The target is the bacterial preprotein translocase subunit SecB.

Target sequence: MNKALQKAIDCLKIRDVYLHSSRASLEDAFEPKYDSDLDKLEVQFKHVVTRSSVLELDEGNRTINLFRVFVELGTRWIISGERKNGDKALEVKAYIEGTMVAEYLMLDDPGPEALNQFAMKNASFHIWPYWREYLTSQSVRMNLPKLVMPTVQFASNQDSD

Starting binder sequence: MVIIKVVNGKNPKVEVAPKDLEFYEKHYDVVQKAVEIVANSENTPEGRSEAIQELGRLLKLYGLDIWENFKIDPKTGDLIEEIFIVPRQ

Structure prediction before any mutation:
Amino acid sequence: MNKALQKAIDCLKIRDVYLHSSRASLEDAFEPKYDSDLDKLEVQFKHVVTRSSVLELDEGNRTINLFRVFVELGTRWIISGERKNGDKALEVKAYIEGTMVAEYLMLDDPGPEALNQFAMKNASFHIWPYWREYLTSQSVRMNLPKLVMPTVQFASNQDSD
Amino acid sequence: MVIIKVVNGKNPKVEVAPKDLEFYEKHYDVVQKAVEIVANSENTPEGRSEAIQELGRLLKLYGLDIWENFKIDPKTGDLIEEIFIVPRQ
């Protein structure tokens, strides 16, 4: 396991990080700029590596290979109701979602297992600063409360603010 | 929607409101597989992250999304993870 990941790390050089697609919205009736109940908002996060692939490019006198990792990321602002007898009311007041791509030059081919381990473990590390900037700037544009985003990947023992 | 609740990384339990029972029954098999994936994951940040990645890819095949929330119970200090399985937009 650690050997496969290290093999991929040795073979891959980060080349670019970019936004492949995005969407963001406030609920039609939600006006965060004027809403007195913003402190009742809770946040949810999405973070899933959805696919990876090798793209072969012809640069005239040689062929290069790019390893590309697609990551879906998102934040939802919700208001949830009291849960009794398993009953839960959940309203999505706003969301910011996107797909980002981490693109790597393949210096050598580490094999499909090593590439998959890298996609699952390392690609998000390279994407996170770009997603954090995007999320912060879009939140400001939408008059949503400032989030304090963790500097590490989402884990089972982290709080979201 | 369906919620999988995990306290201190252990014993994932399904929670579903009465209004969501039809959704839960429609997706029963994949929700049970989700519980299994979470239950069998290593109780470390890395192990749970791997489980969530596997689950997210599985759920996408069924037109479903995964969202998470983390809380600390102020009375007990327990880490509460809520995993939300919802339809994709």

All structures and outcomes here are model-based predictions, and none has been tested experimentally.

With Arg48 to Lys and Ile66 to Glu, the binder is expected to bind less tightly than the parent, the best design so far and for now the starting sequence. Binder position 48 has no steady contact with either side chain. Ile66 grazes the target's Phe45, Lys46 and Val48, while Glu66 grazes Lys46 and His47, and binder Gln53 adds a hydrogen bond to target His47. A carboxylate may be poorly suited to this partly hydrophobic spot, but the swaps cannot be separated. Both are dropped.

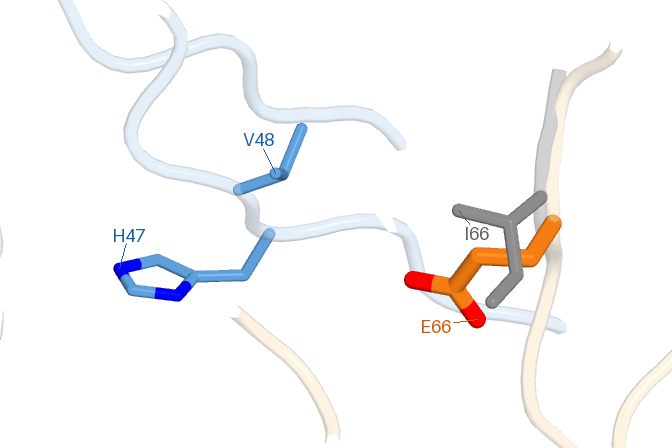
Ile66 to Glu, with the old side chain gray, the new one orange, and target His47 and Val48 blue. Dashes in these pictures mark polar contacts in a single prediction; the description keeps to bonds found in a majority of the models.

With Glu15 to Leu and Ser49 to Thr in place, the binder is predicted to engage the target worse than the parent does. Binder position 15 makes no steady contact before or after. Thr49 brushes target Phe154, where serine had no regular partner, and binder Pro45 now rests against target Ser156. These small additions do not explain the loss, and neither swap is kept.

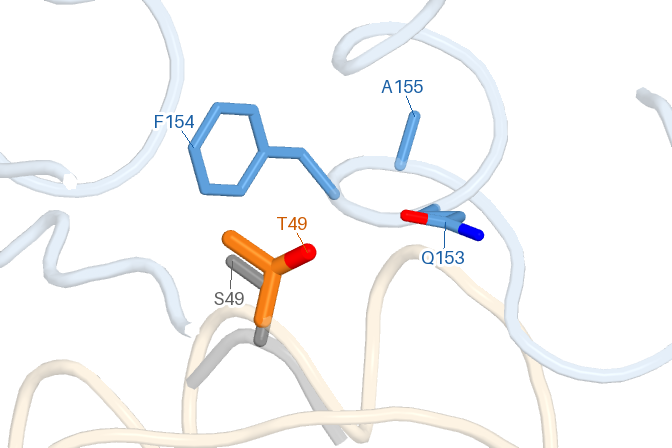
Ser49 to Thr, with target Gln153, Phe154 and Ala155.

It would seem that Ile52 to Asn leaves predicted affinity where it was. The position lies in the binder's second helix, and neither side chain holds a contact with the target, which may be why trading a hydrocarbon for an amide goes unnoticed. Ile52 stays.

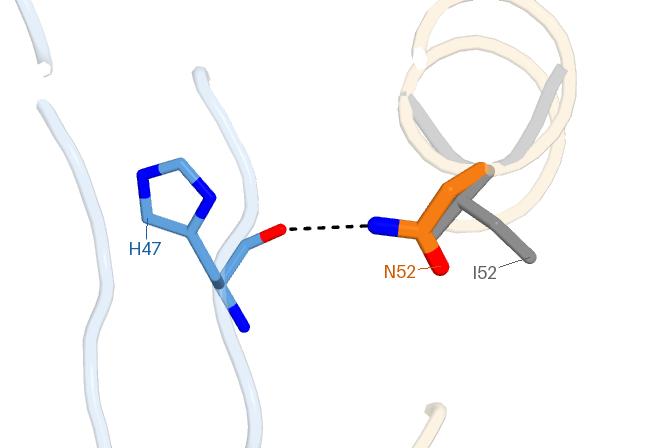
Ile52 to Asn, with target His47.

The Asp65 to Lys swap seems to hurt predicted binding badly. Asp65, on the binder's third strand, forms a salt bridge with target Lys46 while lying near the target's acidic Glu72 and Glu97. Lysine might appear to suit those acids, but the variant has no reliable bound pose, so its contacts cannot be read. Plausibly the pairing with Lys46 matters more, and a positive charge turns that attraction into repulsion. Asp65 stays.

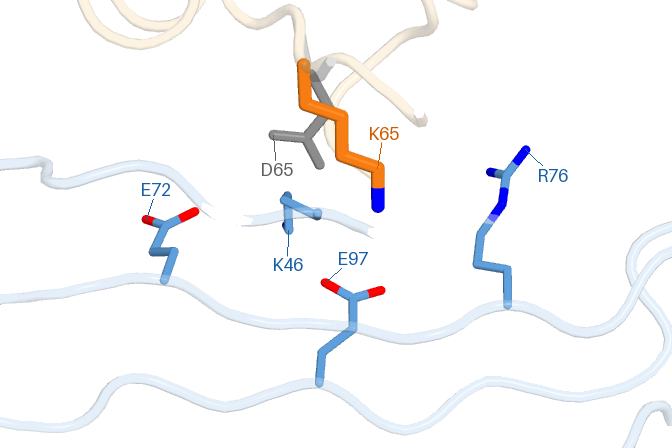
Asp65 to Lys laid onto the parent's pose, with target Lys46, Glu72, Arg76 and Glu97.

In this model, Leu79 to Phe appears to leave the binder no better or worse at binding the target. Leu79, on the fourth strand, has no steady partner in this parent, whereas the larger ring reaches target Phe154. That residue sits in a loop, perhaps too mobile for the aromatic contact to add much. The swap is not kept.

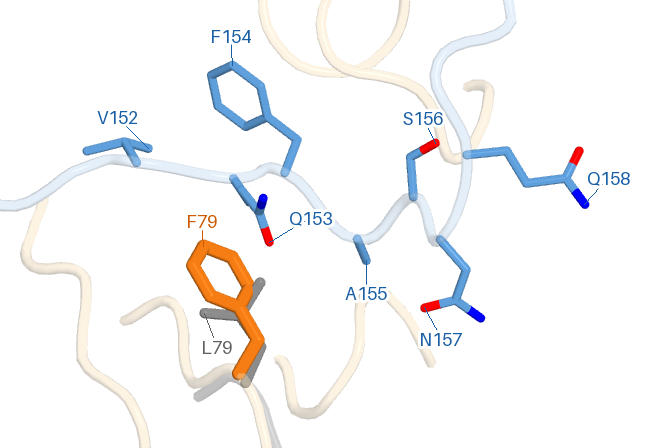
Leu79 to Phe, with the target stretch from Val152 to Gln158.

Variant Lys60 to Ile, set against the target, shows a gain in predicted affinity. Lys60, in the second helix, forms a salt bridge with target Glu72; isoleucine gives that up and packs against target Thr50. An exposed salt bridge often earns little, because water competes for both charges, so a compact branched side chain against threonine's methyl group may be the better trade. This variant becomes the parent.

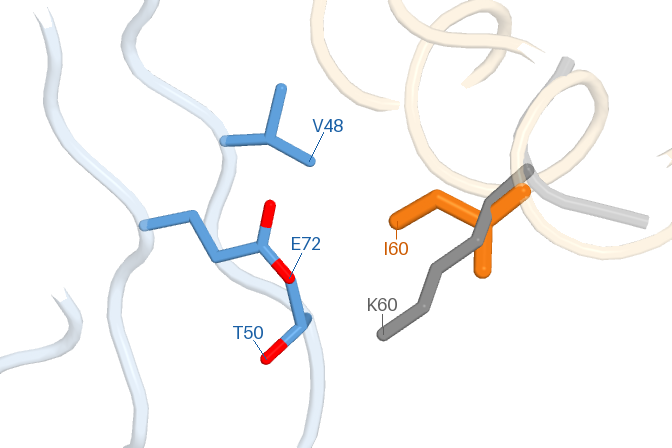
Lys60 to Ile, with target Val48, Thr50 and Glu72.

With Trp67 to Val and Phe84 to Ser, the binder is expected to bind far less tightly. In the parent, Trp67 on the third strand lies across the target's sheet, touching Gln44 to Lys46, Gly74 to Arg76, and Glu97. Phe84, on the fourth strand, meets target Gln44 and Leu90. With both rings gone, the binder cannot be placed with confidence. Target Gly74, having no side chain, probably leaves room that an indole fills and valine cannot, though the loss cannot be assigned to either swap alone. Both are dropped.

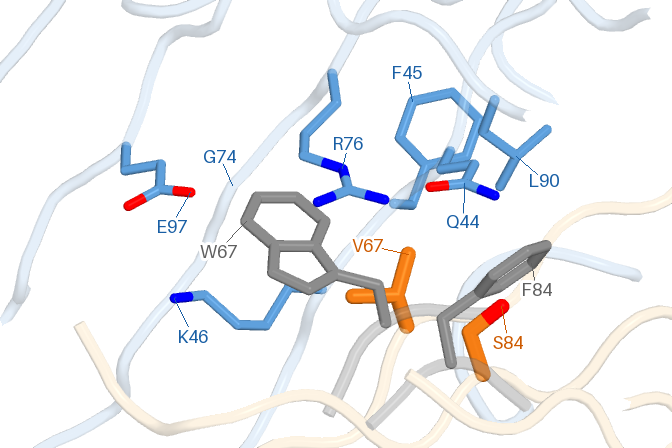
Trp67 to Val and Phe84 to Ser, with target Gln44, Phe45, Lys46, Gly74, Arg76, Leu90 and Glu97.

With Glu36 to Ser and Asn69 to Gln in place, the target is engaged better than by the parent, according to the model. Position 36, in the binder's first helix, has no steady contact either way. Asn69, on the third strand, only skims target Glu42, Val43 and Gln44, whereas Gln69 hydrogen-bonds to Glu42 and Gln44 and packs against the latter. Binder Ala17 also settles against target Asp87. Glutamine's extra methylene probably brings the amide within reach, although neither swap is tested alone. Both pass into the new parent.

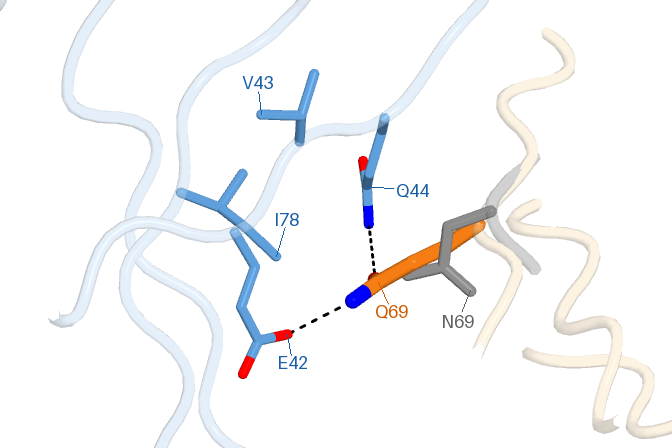
Asn69 to Gln, with target Glu42, Val43, Gln44 and Ile78.

It would seem that Pro18 to Lys leaves computed affinity about where it was. Both residues, in the first helix, lean on target Asp87, and Lys18 adds a backbone hydrogen bond to it. Binder Lys71 also gains a salt bridge with target Glu42. These polar contacts may do little more than replace bonds to water. Pro18 stays.

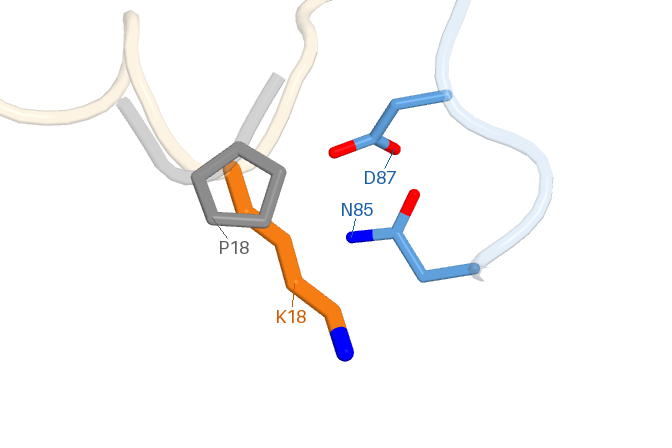
Pro18 to Lys, with target Asn85 and Asp87.

The Ser49 to Ala swap seems to do nothing for predicted binding. Neither residue at this second-helix position keeps a contact with the target, so the hydroxyl appears dispensable. The parent is unchanged.

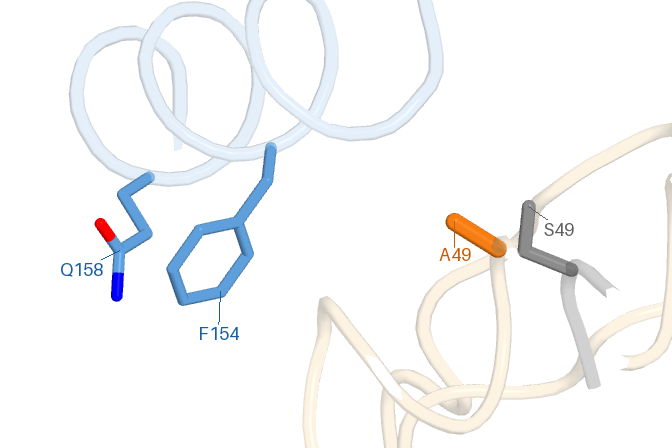
Ser49 to Ala, with target Phe154 and Gln158.

In this model, Gln53 to Ser appears to leave the binder better at binding the target. Gln53, in the second helix, hydrogen-bonds to the backbone of target His47 and Val49 and touches Val48, Val49 and Met120. Serine keeps only the Val49 bond and the packing against Val49 and Met120, but its neighbours benefit. Binder Glu50 now meets target Met120, and binder Arg57 recovers contacts seen in the starting design, bonding to the target's Val49 backbone and lying against Thr50. The shorter side chain may let the helix sit more snugly. This variant becomes the parent.

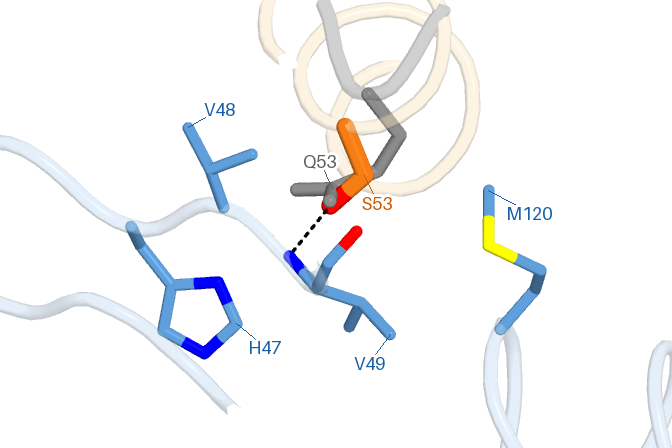
Gln53 to Ser, with target His47, Val48, Val49 and Met120.

Variant Pro45 to Leu, modelled against the target, gives no real change in affinity. Pro45, early in the second helix, rests on target Phe154, while leucine only brushes Asn157. Binder Met1 loses target Lys88, and binder Leu79 loses target Gln153, apparently at little cost. Pro45 stays.

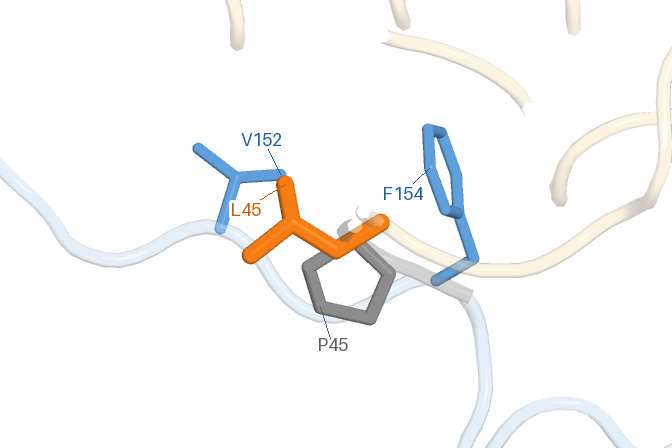
Pro45 to Leu, with target Val152 and Phe154.

With Asn43 to Asp and Ser53 to Gln, the binder is expected to bind less tightly. Asn43, in a binder loop, touches target Phe154 and hydrogen-bonds to the Ala155 backbone; aspartate does neither. Gln53 regains its bond to the target's His47 backbone, but binder Glu50, Arg57 and Met1 lose their packing against target Met120, Thr50 and Lys88, respectively. This fits glutamine holding the helix slightly away, though this variant alone cannot apportion the loss. Both swaps are dropped.

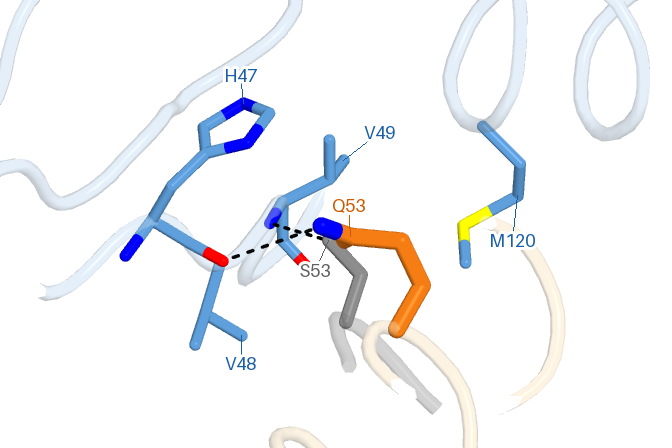
Ser53 to Gln, with target His47, Val48, Val49 and Met120.

With Leu79 to Tyr in place, the binder is predicted to engage the target about as well as the parent does. In this parent Leu79 lies against target Val152 and Gln153. Tyrosine meets Phe154 instead, and binder Arg57 adds a bond to the backbone of target Thr50. One loop contact seems to be worth about as much as another, and Leu79 stays.

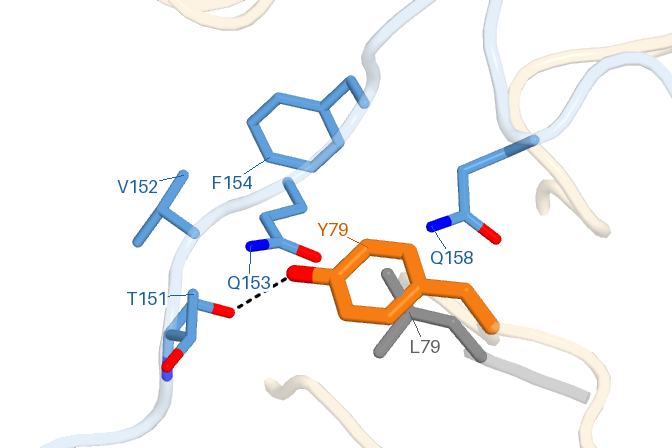
Leu79 to Tyr, with target Thr151, Val152, Gln153, Phe154 and Gln158.

It would seem that Ile66 to Lys leaves predicted affinity lower. Lysine exchanges isoleucine's light contacts with target Phe45, Lys46 and Val48 for a hydrogen bond to the His47 backbone. Binder Asp65 is no longer close to the like charge of target Glu97, but binder Arg57 and Leu79 come off target Thr50 and Gln153, respectively. Variants with either charge at this third-strand position have now fared worse, suggesting that it is too sheltered for a charged group. Ile66 stays.

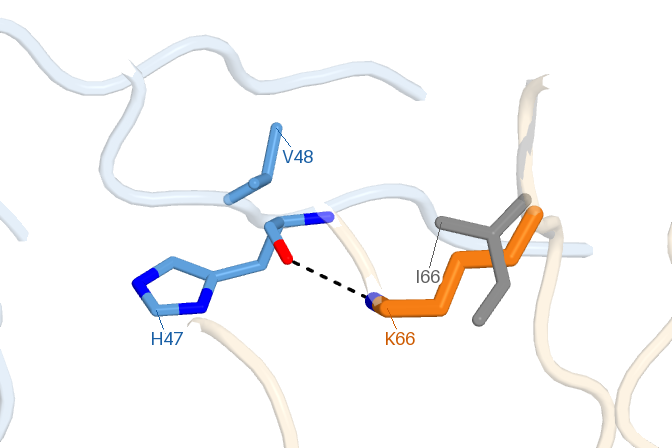
Ile66 to Lys, with target His47 and Val48.

Asn43 to Tyr together with Leu79 to Phe seems to make no difference to predicted binding. The parent's residues touch the target loop from Val152 to Ala155, while neither new ring finds a steady partner. Binder Phe70 gains packing against target Phe45, which may compensate, or the lost contacts may simply be weak. Neither swap is kept.

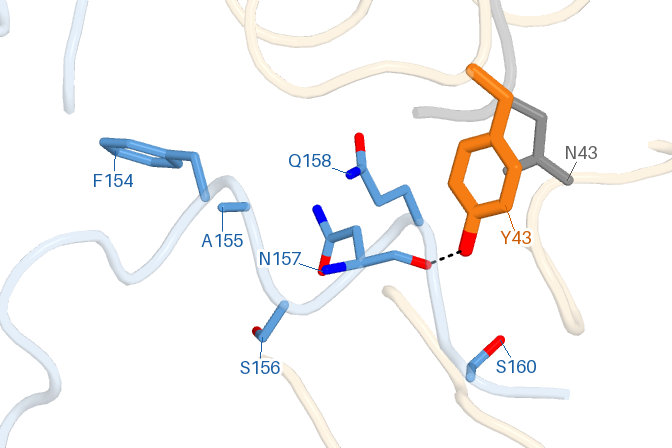
Asn43 to Tyr, with target Phe154 to Gln158 and Ser160.

In this model, Pro45 to Met appears to leave binding no better or worse. Methionine only skims target Gln153 and Phe154, where proline sat against Phe154, and binder Phe70 and Leu79 both lose target Val152. As with leucine here, a looser hold on this loop seems to be tolerated. The parent stands.

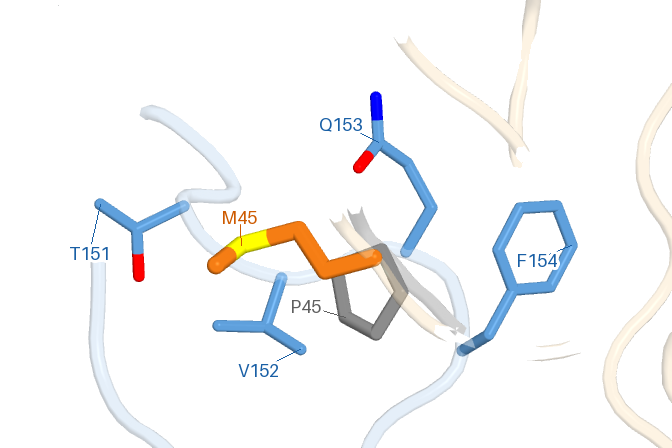
Pro45 to Met, with target Thr151, Val152, Gln153 and Phe154.

Variant Asn43 to Asp, set against the target on its own, shows essentially no change in predicted affinity. The contacts with target Phe154 and Ala155 vanish again, binder Leu79 leaves target Val152 and Gln153, and binder Arg57 gains a bond to the target's Thr50 backbone. Since this swap is neutral alone, the earlier loss when it was paired with Ser53 to Gln probably comes from the glutamine. Asn43 stays.

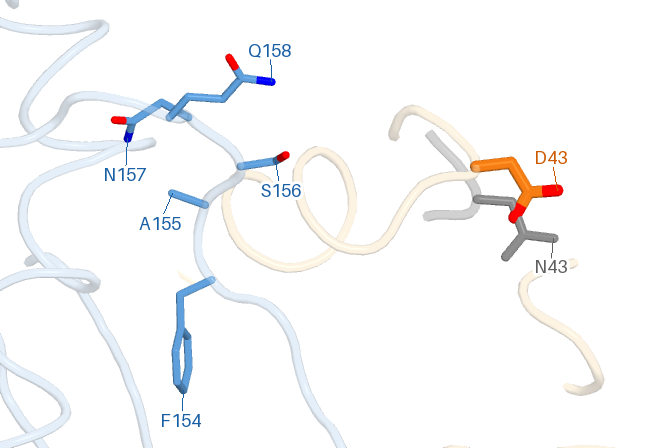
Asn43 to Asp, with target Phe154, Ala155, Ser156, Asn157 and Gln158.

The best design overall carries Glu36 to Ser, Gln53 to Ser, Lys60 to Ile and Asn69 to Gln. It is predicted to bind far better than the start, with a confidently modelled interface.

Final binder sequence: MVIIKVVNGKNPKVEVAPKDLEFYEKHYDVVQKAVSIVANSENTPEGRSEAISELGRLLILYGLDIWEQFKIDPKTGDLIEEIFIVPRQ

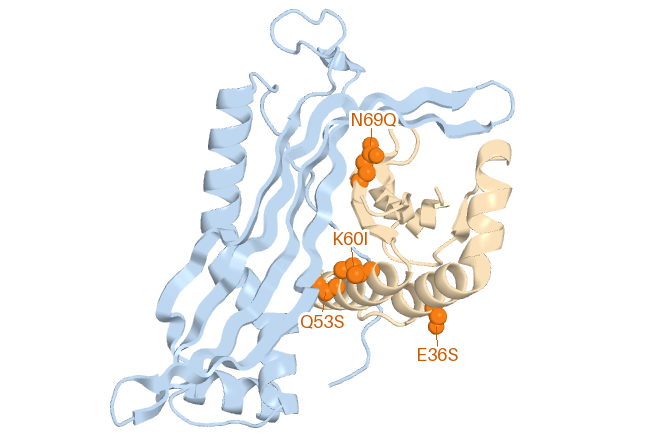
The whole final complex, with the target pale blue, the binder pale orange and the side chains that differ from the start as orange spheres.

The predictions favor a binder anchored on SecB's sheet. The binder's third strand pairs through the Glu68 backbone with target Phe45, and large aromatic side chains at 67 and 84, tested only together, cover the surface around target Gln44. Along that strand, the preference is for aspartate at 65 facing target Lys46, a hydrophobic residue at 66, and probably glutamine at 69 to reach target Glu42 and Gln44. On the second helix, a small serine at 53 is favored, apparently letting Glu50 and Arg57 close in on the target, as is isoleucine at 60 against target Thr50.

The predictions argue against a positive charge at binder position 65, a charged residue at 66, the longer glutamine at 53, and stripping out the aromatic pair. Swaps at binder positions 43, 45 and 79 rearrange contacts with the target loop around Phe154 without improving predicted affinity, so the fit against the target's strands deserves attention first.